# Interface review of a minibinder against a Vibrio transposase zinc-finger protein

The target was a transposase IS204/IS1001/IS1096/IS1165 zinc-finger domain-containing protein from Vibrio, and the sequence used may represent just one domain of it.

Target sequence: MPNHTFLSSFWEGFQIVKSHQTASLITLTLKPNSQAKCLCGLEAEAIHEYQWRHVKEAMLLGVPVELSVQTRRIKCRDCGIKTESLSWLEPYARITKRLKSYIEQLLPLLPIKQYIPVNERSLAHH

Starting minibinder, 71 residues: EREFFRELFDRLAKESDNPEEVEFLEELREKFESGEMSVEEVDERPGEISEEYDFDPEIMFQFMIIIILQQ

A model of the two together, with the target as the first chain:
């Protein structure tokens, strides 16, 4: 099995180059440290341009964590100009896959207390 | 400062209901603070152990973020 560290698995292909914290916000700046990949699986032939994306990450003890990520638009031999594929962030998402997963785990556990008269509710059925 | 980060570790440990997890994190924290372990060494250690124990990935993620912020 390849030797994976925790940090290499959090934001695969990226490294933290700057961090900043206040009482209400943590910001991490990420730049690439590996070859960009196309959604088709091939490594990028060239980097077309760099762009900054700002996304939310899982919180640290209730403090928001935001990422500033230098993502790449790439030239793929087979697909042309595309946004690189990331294992941890969808091309159009404003939250990481980790944060999305945490939110999804919480939804079934939240108590939902709702009083609805049964007769009226069953008429709205089905 | 160091007092601030120690408080963060203490709060994170309270989020865990797994005593083995808490003991593991306290050991890593102590070794990191003493200089016995580097960030890189701490980063590698949880991966080696998580397969043997049912550690909470949310706790481990937050722990590593606290370590990173001290750098």
């Amino acid at each position: 099995m390849p030797n994976h560290t925790f940090l290499s698995s959090f934001w695969e292909g990226f490294q933290i180059v700057k961090s900043h914290q206040t009482a209400s916000l943590i910001t991490l700046t990420l730049k690439p440290n590996s070859q960009a990949k196309c959604l088709c699986g091939l490594e990028a032939e060239a980097i077309h341009e760099y762009q900054w994306r700002h996304v939310k990450e899982a919180m640290l003890l209730g403090v928001p964590v935001e990422l500033s990520v230098q993502t790449r638009r790439i030239k793929c031999r087979d697909c042309g100009i595309k946004t690189e594929s990331l294992s941890w962030l969808e091309p159009y998402a404003r939250i990481t896959k980790r944060l999305k997963s945490y939110i999804e785990q919480l939804l079934p556990l939240l108590p939902i207390k709702q009083y609805i008269p049964v007769n009226e509710r069953s008429l709205a059925h089905h | 400062e160091r007092e601030f980060f120690r408080e963060l570790f203490d709060r994170l440990a309270k989020e865990s209901d797994n005593p083995e997890e808490v003991e593991f994190l306290e050991e890593l924290r102590e070794k990191f603070e003493s200089g016995e372990m580097s960030v890189e060494e701490v980063d590698e250690r949880p991966g080696e152990i998580s397969e043997e124990y049912d550690f909470d990935p949310e706790i481990m993620f937050q722990f590593m973020i606290i370590i990173i912020l001290q750098q």

The site combined a short target helix carrying T5, F6, L7 and F10, the adjacent W11, strands bearing I16, Q21 and I26, and a loop running from E57 to L61. It was largely hydrophobic, with target R98 adding a positive charge. The binder met this surface with helices 1, 3 and 4.

All structures and binding effects here were model predictions, and experiments might show otherwise. Each mutant was compared with the reference, the best design up to that point, beginning with the starting sequence. All replacements were in the binder.

## D43W, P46I and Q62Y

In complex with the target, this triple replacement was predicted to reduce affinity sharply. In helix 3, binder D43 had hydrogen-bonded to target T5 and the backbone of F6 and L7, while binder P46 rested against target F6. In helix 4, Q62 had bonded to the backbone of target L61. The mutant could not be placed reliably, so lost hydrogen bonds were only a plausible cause. The starting design remained the reference.

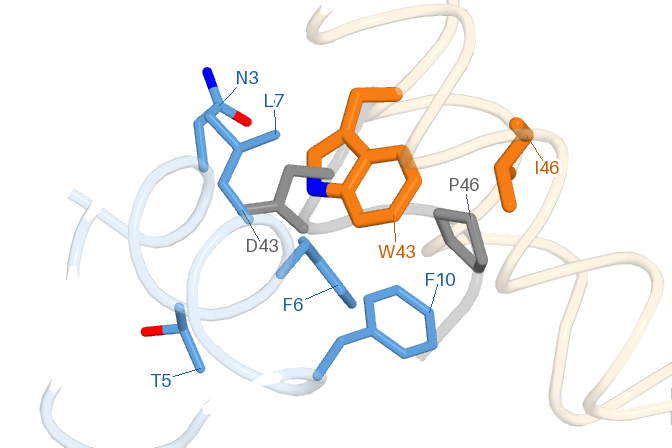
D43W and P46I near target T5, F6 and L7, with old side chains in gray, new ones in orange and target residues in blue. Dashes in these pictures mark polar contacts in a single prediction; the text follows the consensus of the predictions, so the two can differ.

## L8M, R11L, D43W and I66M

Judged against the reference, these replacements conferred greatly diminished binding in the model. L8 and R11 in binder helix 1 had lain against target L61, with R11 also bonding to its backbone, and I66 in helix 4 had touched target L60. Neither leucine at 11 nor tryptophan at 43 could be expected to reproduce the original polar contacts, but no dependable complex emerged to show this. None was kept.

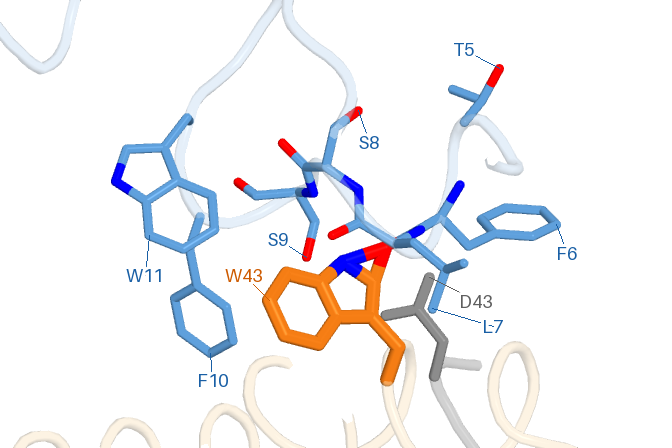
D43W beside the target segment from T5 to W11.

## F5L, E15L, F61M and Q62K

Next to the reference, this mutant was predicted to bind far worse. In helix 1, binder F5 had contacted target Q21, and binder E15 had only grazed target L61. F61 in helix 4 had sat among target F10, W11, E57, A58 and R98. Methionine may have filled that space less well, and lysine may have disturbed the backbone bond made by binder Q62. The new arrangement was uncertain, and the set was dropped.

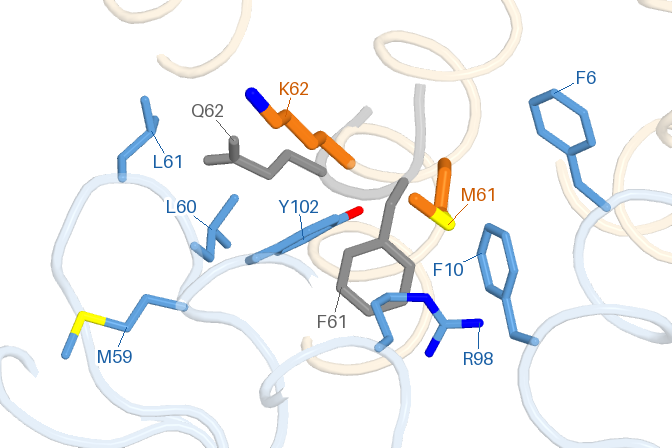
F61M and Q62K laid onto the earlier design's pose, near target F10, L60, L61 and R98.

## D43M

On its own, D43M was computed to be a strongly affinity-reducing change. Aspartate suits the first turn of a helix, where backbone NH groups lack partners, and binder D43 had occupied such a spot by target T5, F6 and L7. Methionine cannot cap a helix in that way. Although its own contacts were unresolved, this rejected mutant suggested that losing D43 could have been enough to sink both earlier D43W mutants.

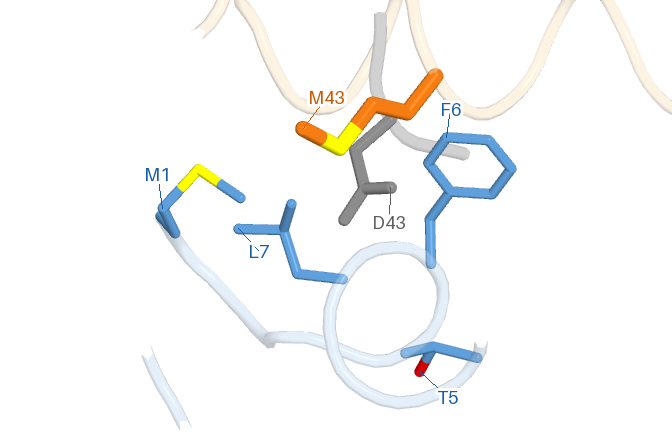
D43M with target M1, T5, F6 and L7.

## E15W, D43F and Q62Y

Compared with the reference, these aromatic replacements conferred much weaker predicted binding. Binder E15 had little contact to lose, whereas D43 and Q62 had tied the binder to the target's short helix and loop. No trustworthy placement was found. The result fitted a need for aspartate at 43 without separating the three effects, and the reference stood.

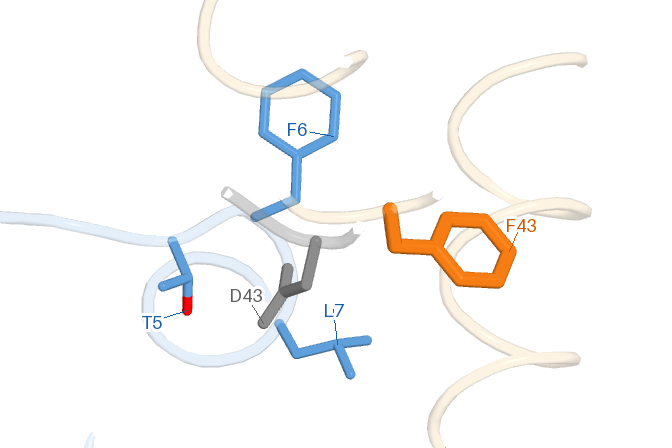
D43F superimposed on the earlier design's pose, beside target T5, F6 and L7.

## E44D, I65F, I66L and L69K

This mutant was expected to bind far worse than the reference. E44 in binder helix 3 had touched target T5, while I65, I66 and L69 in helix 4 had met target W11, L60 and I26, respectively. A charged lysine beside a hydrophobic strand residue, or crowding by phenylalanine, could have been costly. The geometry was too uncertain to decide, and the set was discarded.

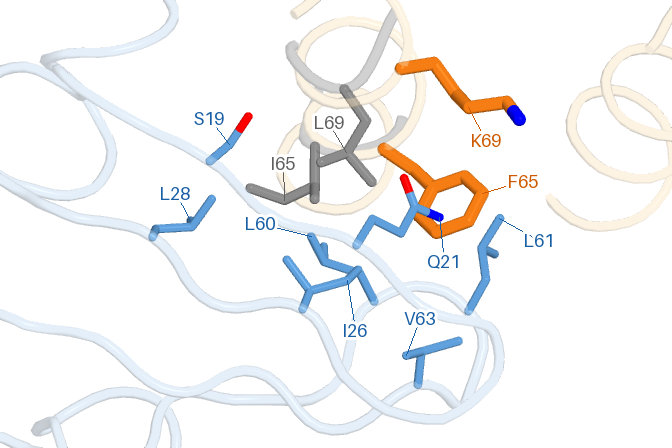
I65F and L69K among target S19, Q21, I26, L28 and L60.

## P57R

For the modelled complex, P57R was an affinity-reducing change. P57 in binder helix 4 had made no consistent target contact, whereas arginine hydrogen-bonded to target S9 and lay against F10. Binder E58 exchanged its contact with target Y102 for a salt bridge to R98, and binder I65 reached target L60. However, binder F61 lost target E57, and binder M64 lost target F10. The new contacts apparently did not repay the disturbed packing, so the reference was unchanged.

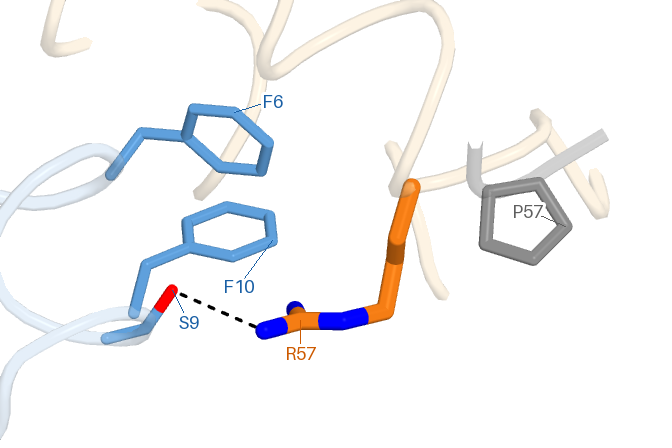
P57R with target F6, S9 and F10.

## E58M, Q62F and I68V

Judged against the reference, these helix 4 replacements conferred severely diminished predicted binding. Binder E58 had leaned on target Y102, and binder I68 on target L7 and I16. Phenylalanine at 62 offered no side-chain hydrogen bond to the backbone of target L61, making it a reasonable suspect. Without a credible bound structure that remained an inference, and the mutant was set aside.

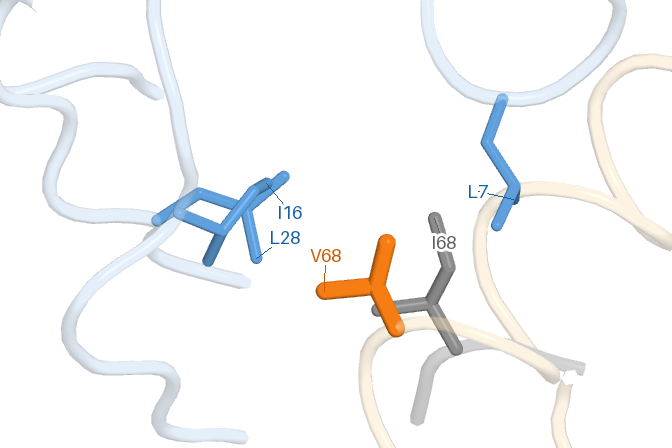
I68V near target L7, I16 and L28.

## E58F, Q62M and L69H

Next to the reference, this mutant bound far worse in the model. It removed the polar groups of binder E58 and Q62, which had faced target Y102 and the L60–L61 stretch, and put a more polar histidine where leucine had met target I26. Either shift in polarity may have mismatched the surface, but the new contacts could not be established. Nothing was carried forward.

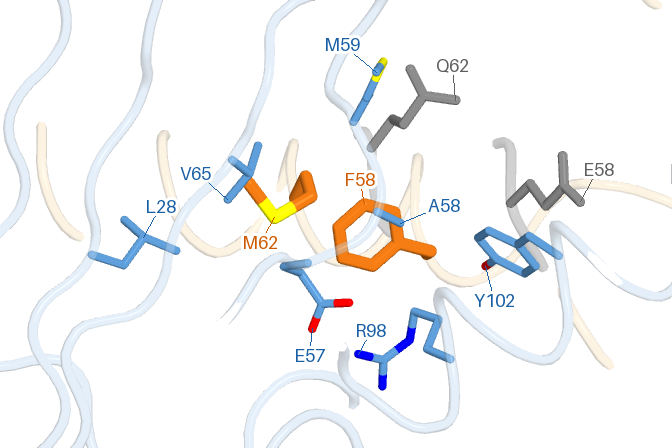
E58F and Q62M laid onto the earlier design's pose, near target A58, M59, R98 and Y102.

## L8Q

The single replacement L8Q was predicted to lower affinity greatly. Glutamine in binder helix 1 still rested on target L61, as leucine had, so the contacts did not explain the size of the loss. An amide may simply have been a poorer partner for that hydrophobic side chain in this background. The starting design remained the reference.

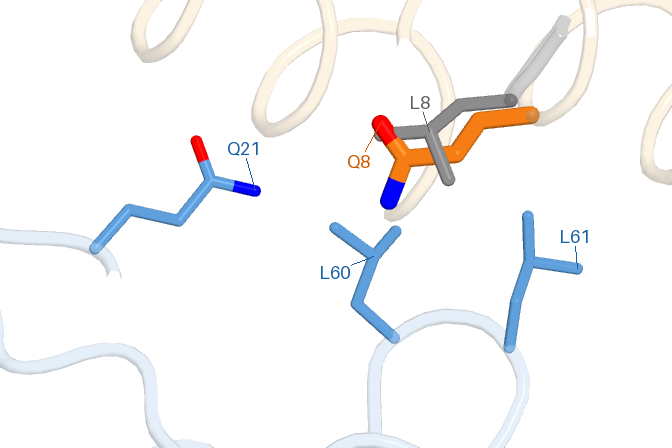
L8Q beside target Q21, L60 and L61.

## L8Q, F9I, E44Q and F61R

Relative to the reference, this combination conferred much poorer computed binding. F9 in binder helix 1 had no regular partner on the target, E44 had touched target T5, and binder F61 had occupied the space by target F10, W11 and R98. Arginine there risked charge repulsion, but L8Q had already been damaging alone. With no settled binding mode, the cause stayed open and the mutant was rejected.

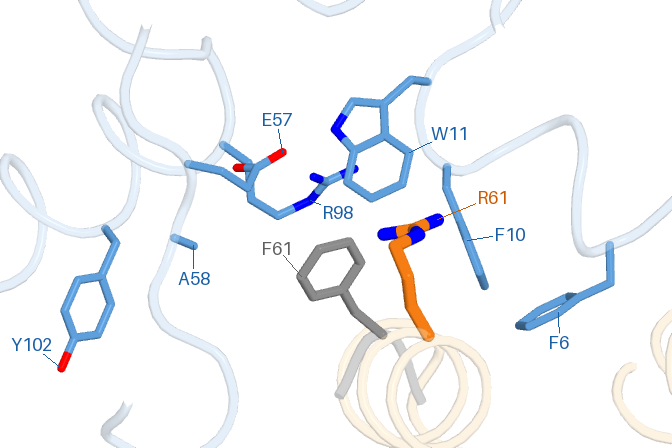
F61R among target F10, W11, E57, A58 and R98.

## L8Q, S50M, P57R and F61R

Next to the reference, this mutant was predicted to bind far better. S50 in binder helix 3 had lacked a stable contact, but methionine reached target F6. Binder R57 lay against target F6 and F10 and hydrogen-bonded to S9. Binder R61 kept contact with target F10 and R98 and bonded to the backbone of A58 and M59, which a phenyl ring cannot do. Binder Q8 stayed on target L61.

Elsewhere, binder F4, I65 and L69 gained target Q21, L60 and S19, respectively, while binder M64 lost target F10 and binder I65 lost target W11. The added packing and backbone bonds presumably outweighed placing both arginines near the positive target R98. No single replacement earned the credit: L8Q and P57R had each hurt alone, F61R had appeared in a losing set, and S50M was never isolated. All four entered the new reference.

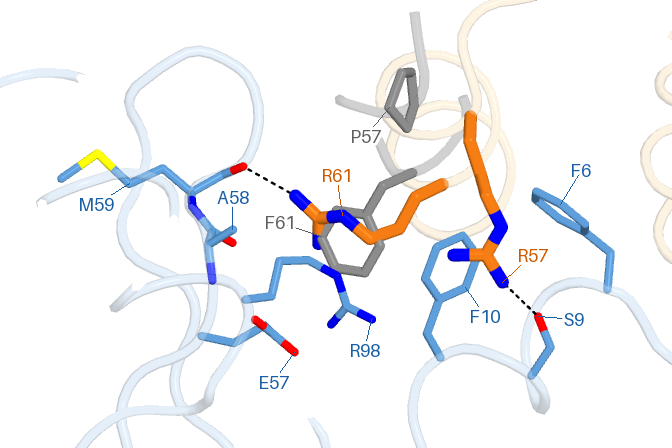
F61R and P57R with target F6, S9, F10, A58, M59 and R98.

## Q8W, E15I, E58Y and M64W

In complex with the target, these replacements were modelled as strongly affinity-reducing. Binder Q8 and, marginally, E15 had touched target L61, while binder E58 had hydrogen-bonded to target Y102. M64 in helix 4 had fitted against target F6 and L7. The large rings may have overfilled these spaces, though the mutant's position was too doubtful to tell. The reference was retained.

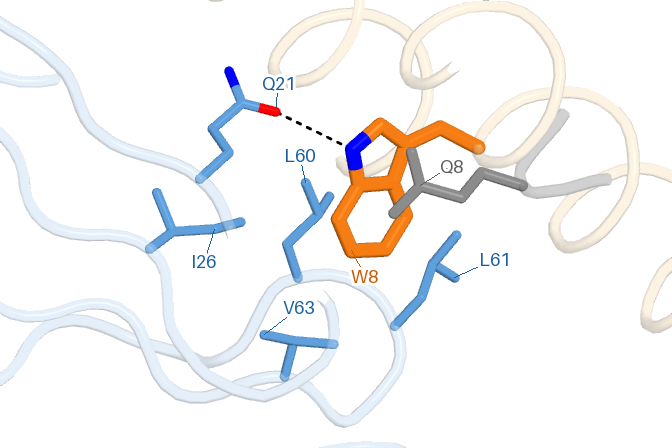
Q8W near target Q21, I26, L60 and L61.

## R11V, R57I and Q62W

Judged against the reference, this set conferred greatly diminished predicted binding. Binder R11 and Q62 had bonded to the backbone of target L61, and binder R57 to target S9. Hydrophobic replacements probably sacrificed those bonds, which help fix a binder's orientation. No reliable complex was obtained, and the set was not adopted.

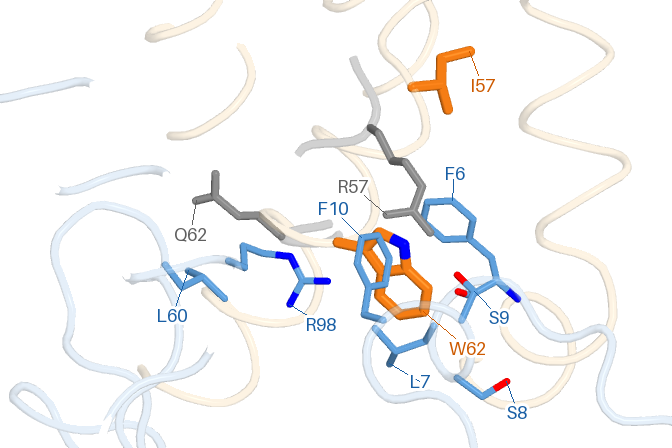
Q62W and R57I overlaid on the earlier design's pose, with target F6, S9, F10 and L60.

## P46V

The P46V mutant was predicted to bind better than the reference. Valine contacted target F6 just as proline had, and binder D43 lost a hydrogen bond to target T5, so the contacts offered no clear explanation. Valine restores the backbone NH that proline lacks and may have steadied helix 3. P46V was carried into the reference.

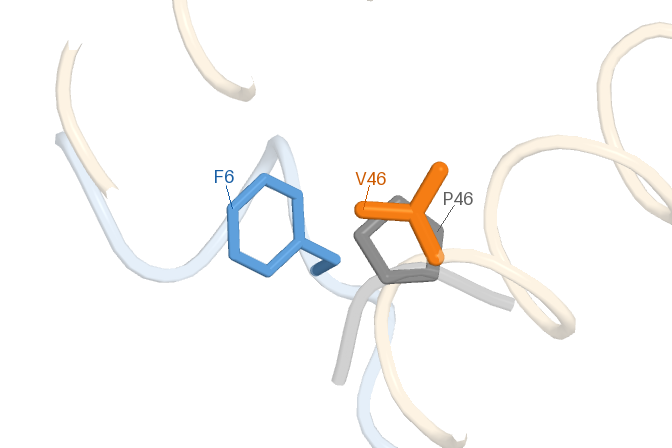
P46V against target F6.

## F9I, D10N and I68V

Together, these replacements were computed to be an affinity-enhancing change. Positions 9 and 10 in binder helix 1 had no persistent target contact before or after. In helix 4, the smaller V68 kept target I16 but gave up L7. Meanwhile, binder E40 gained target H4, and binder I65 gained target W11 and L28. The helices may have settled more closely onto the site, although the individual contributions were not separated. All three were kept.

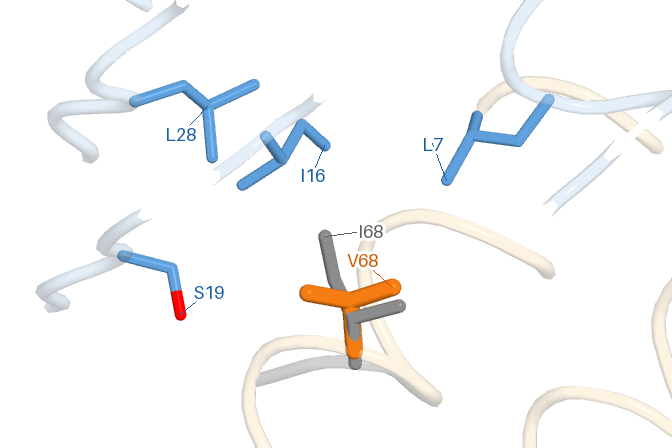
I68V with target L7, I16, S19 and L28.

## The resulting design

The best design carried L8Q, F9I, D10N, P46V, S50M, P57R, F61R and I68V. It was predicted to bind far better than the start, and its interface was modelled with confidence.

Final sequence: EREFFREQINRLAKESDNPEEVEFLEELREKFESGEMSVEEVDERVGEIMEEYDFDREIMRQFMIIIVLQQ

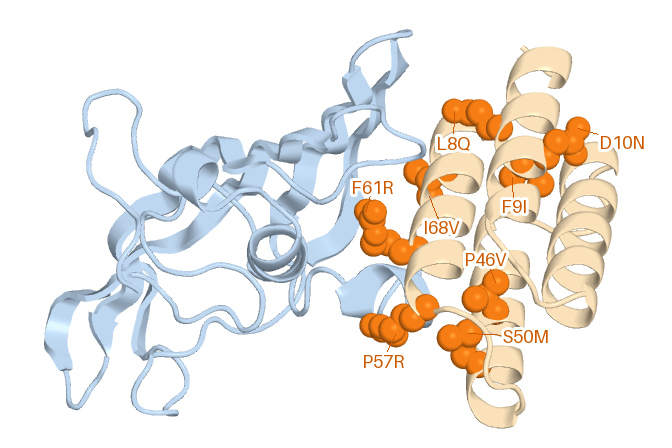
The whole final complex, with the target in pale blue, the binder in pale orange and side chains that differ from the start as orange spheres.

## What the predictions favored

The predictions favored a hydrophobic face of moderately sized side chains. Binder V46, M50, M60 and M64 gathered around target F6. Further along helix 4, binder I65 and I66 covered target W11, L28 and L60, while binder V68 and L69 met the target strands at I16 and I26.

They also favored polar side chains able to reach the target's backbone: aspartate at binder 43 for the start of the short helix, and binder R11 and Q62 for target L61. Arginines at binder 57 and 61, bonding to target S9 and the A58–M59 backbone, were favored only as a pair accompanied by M50 and Q8.

The clearest things to avoid were a hydrophobic residue at binder 43 and either L8Q or P57R alone in the starting background. Every mutant that replaced binder Q62, put an aromatic ring at 64 or 65, or made 69 polar also lost predicted affinity, though always alongside other replacements. Several replacements in the best design had first appeared in losing mutants, so they are best reused in the combinations that the predictions supported.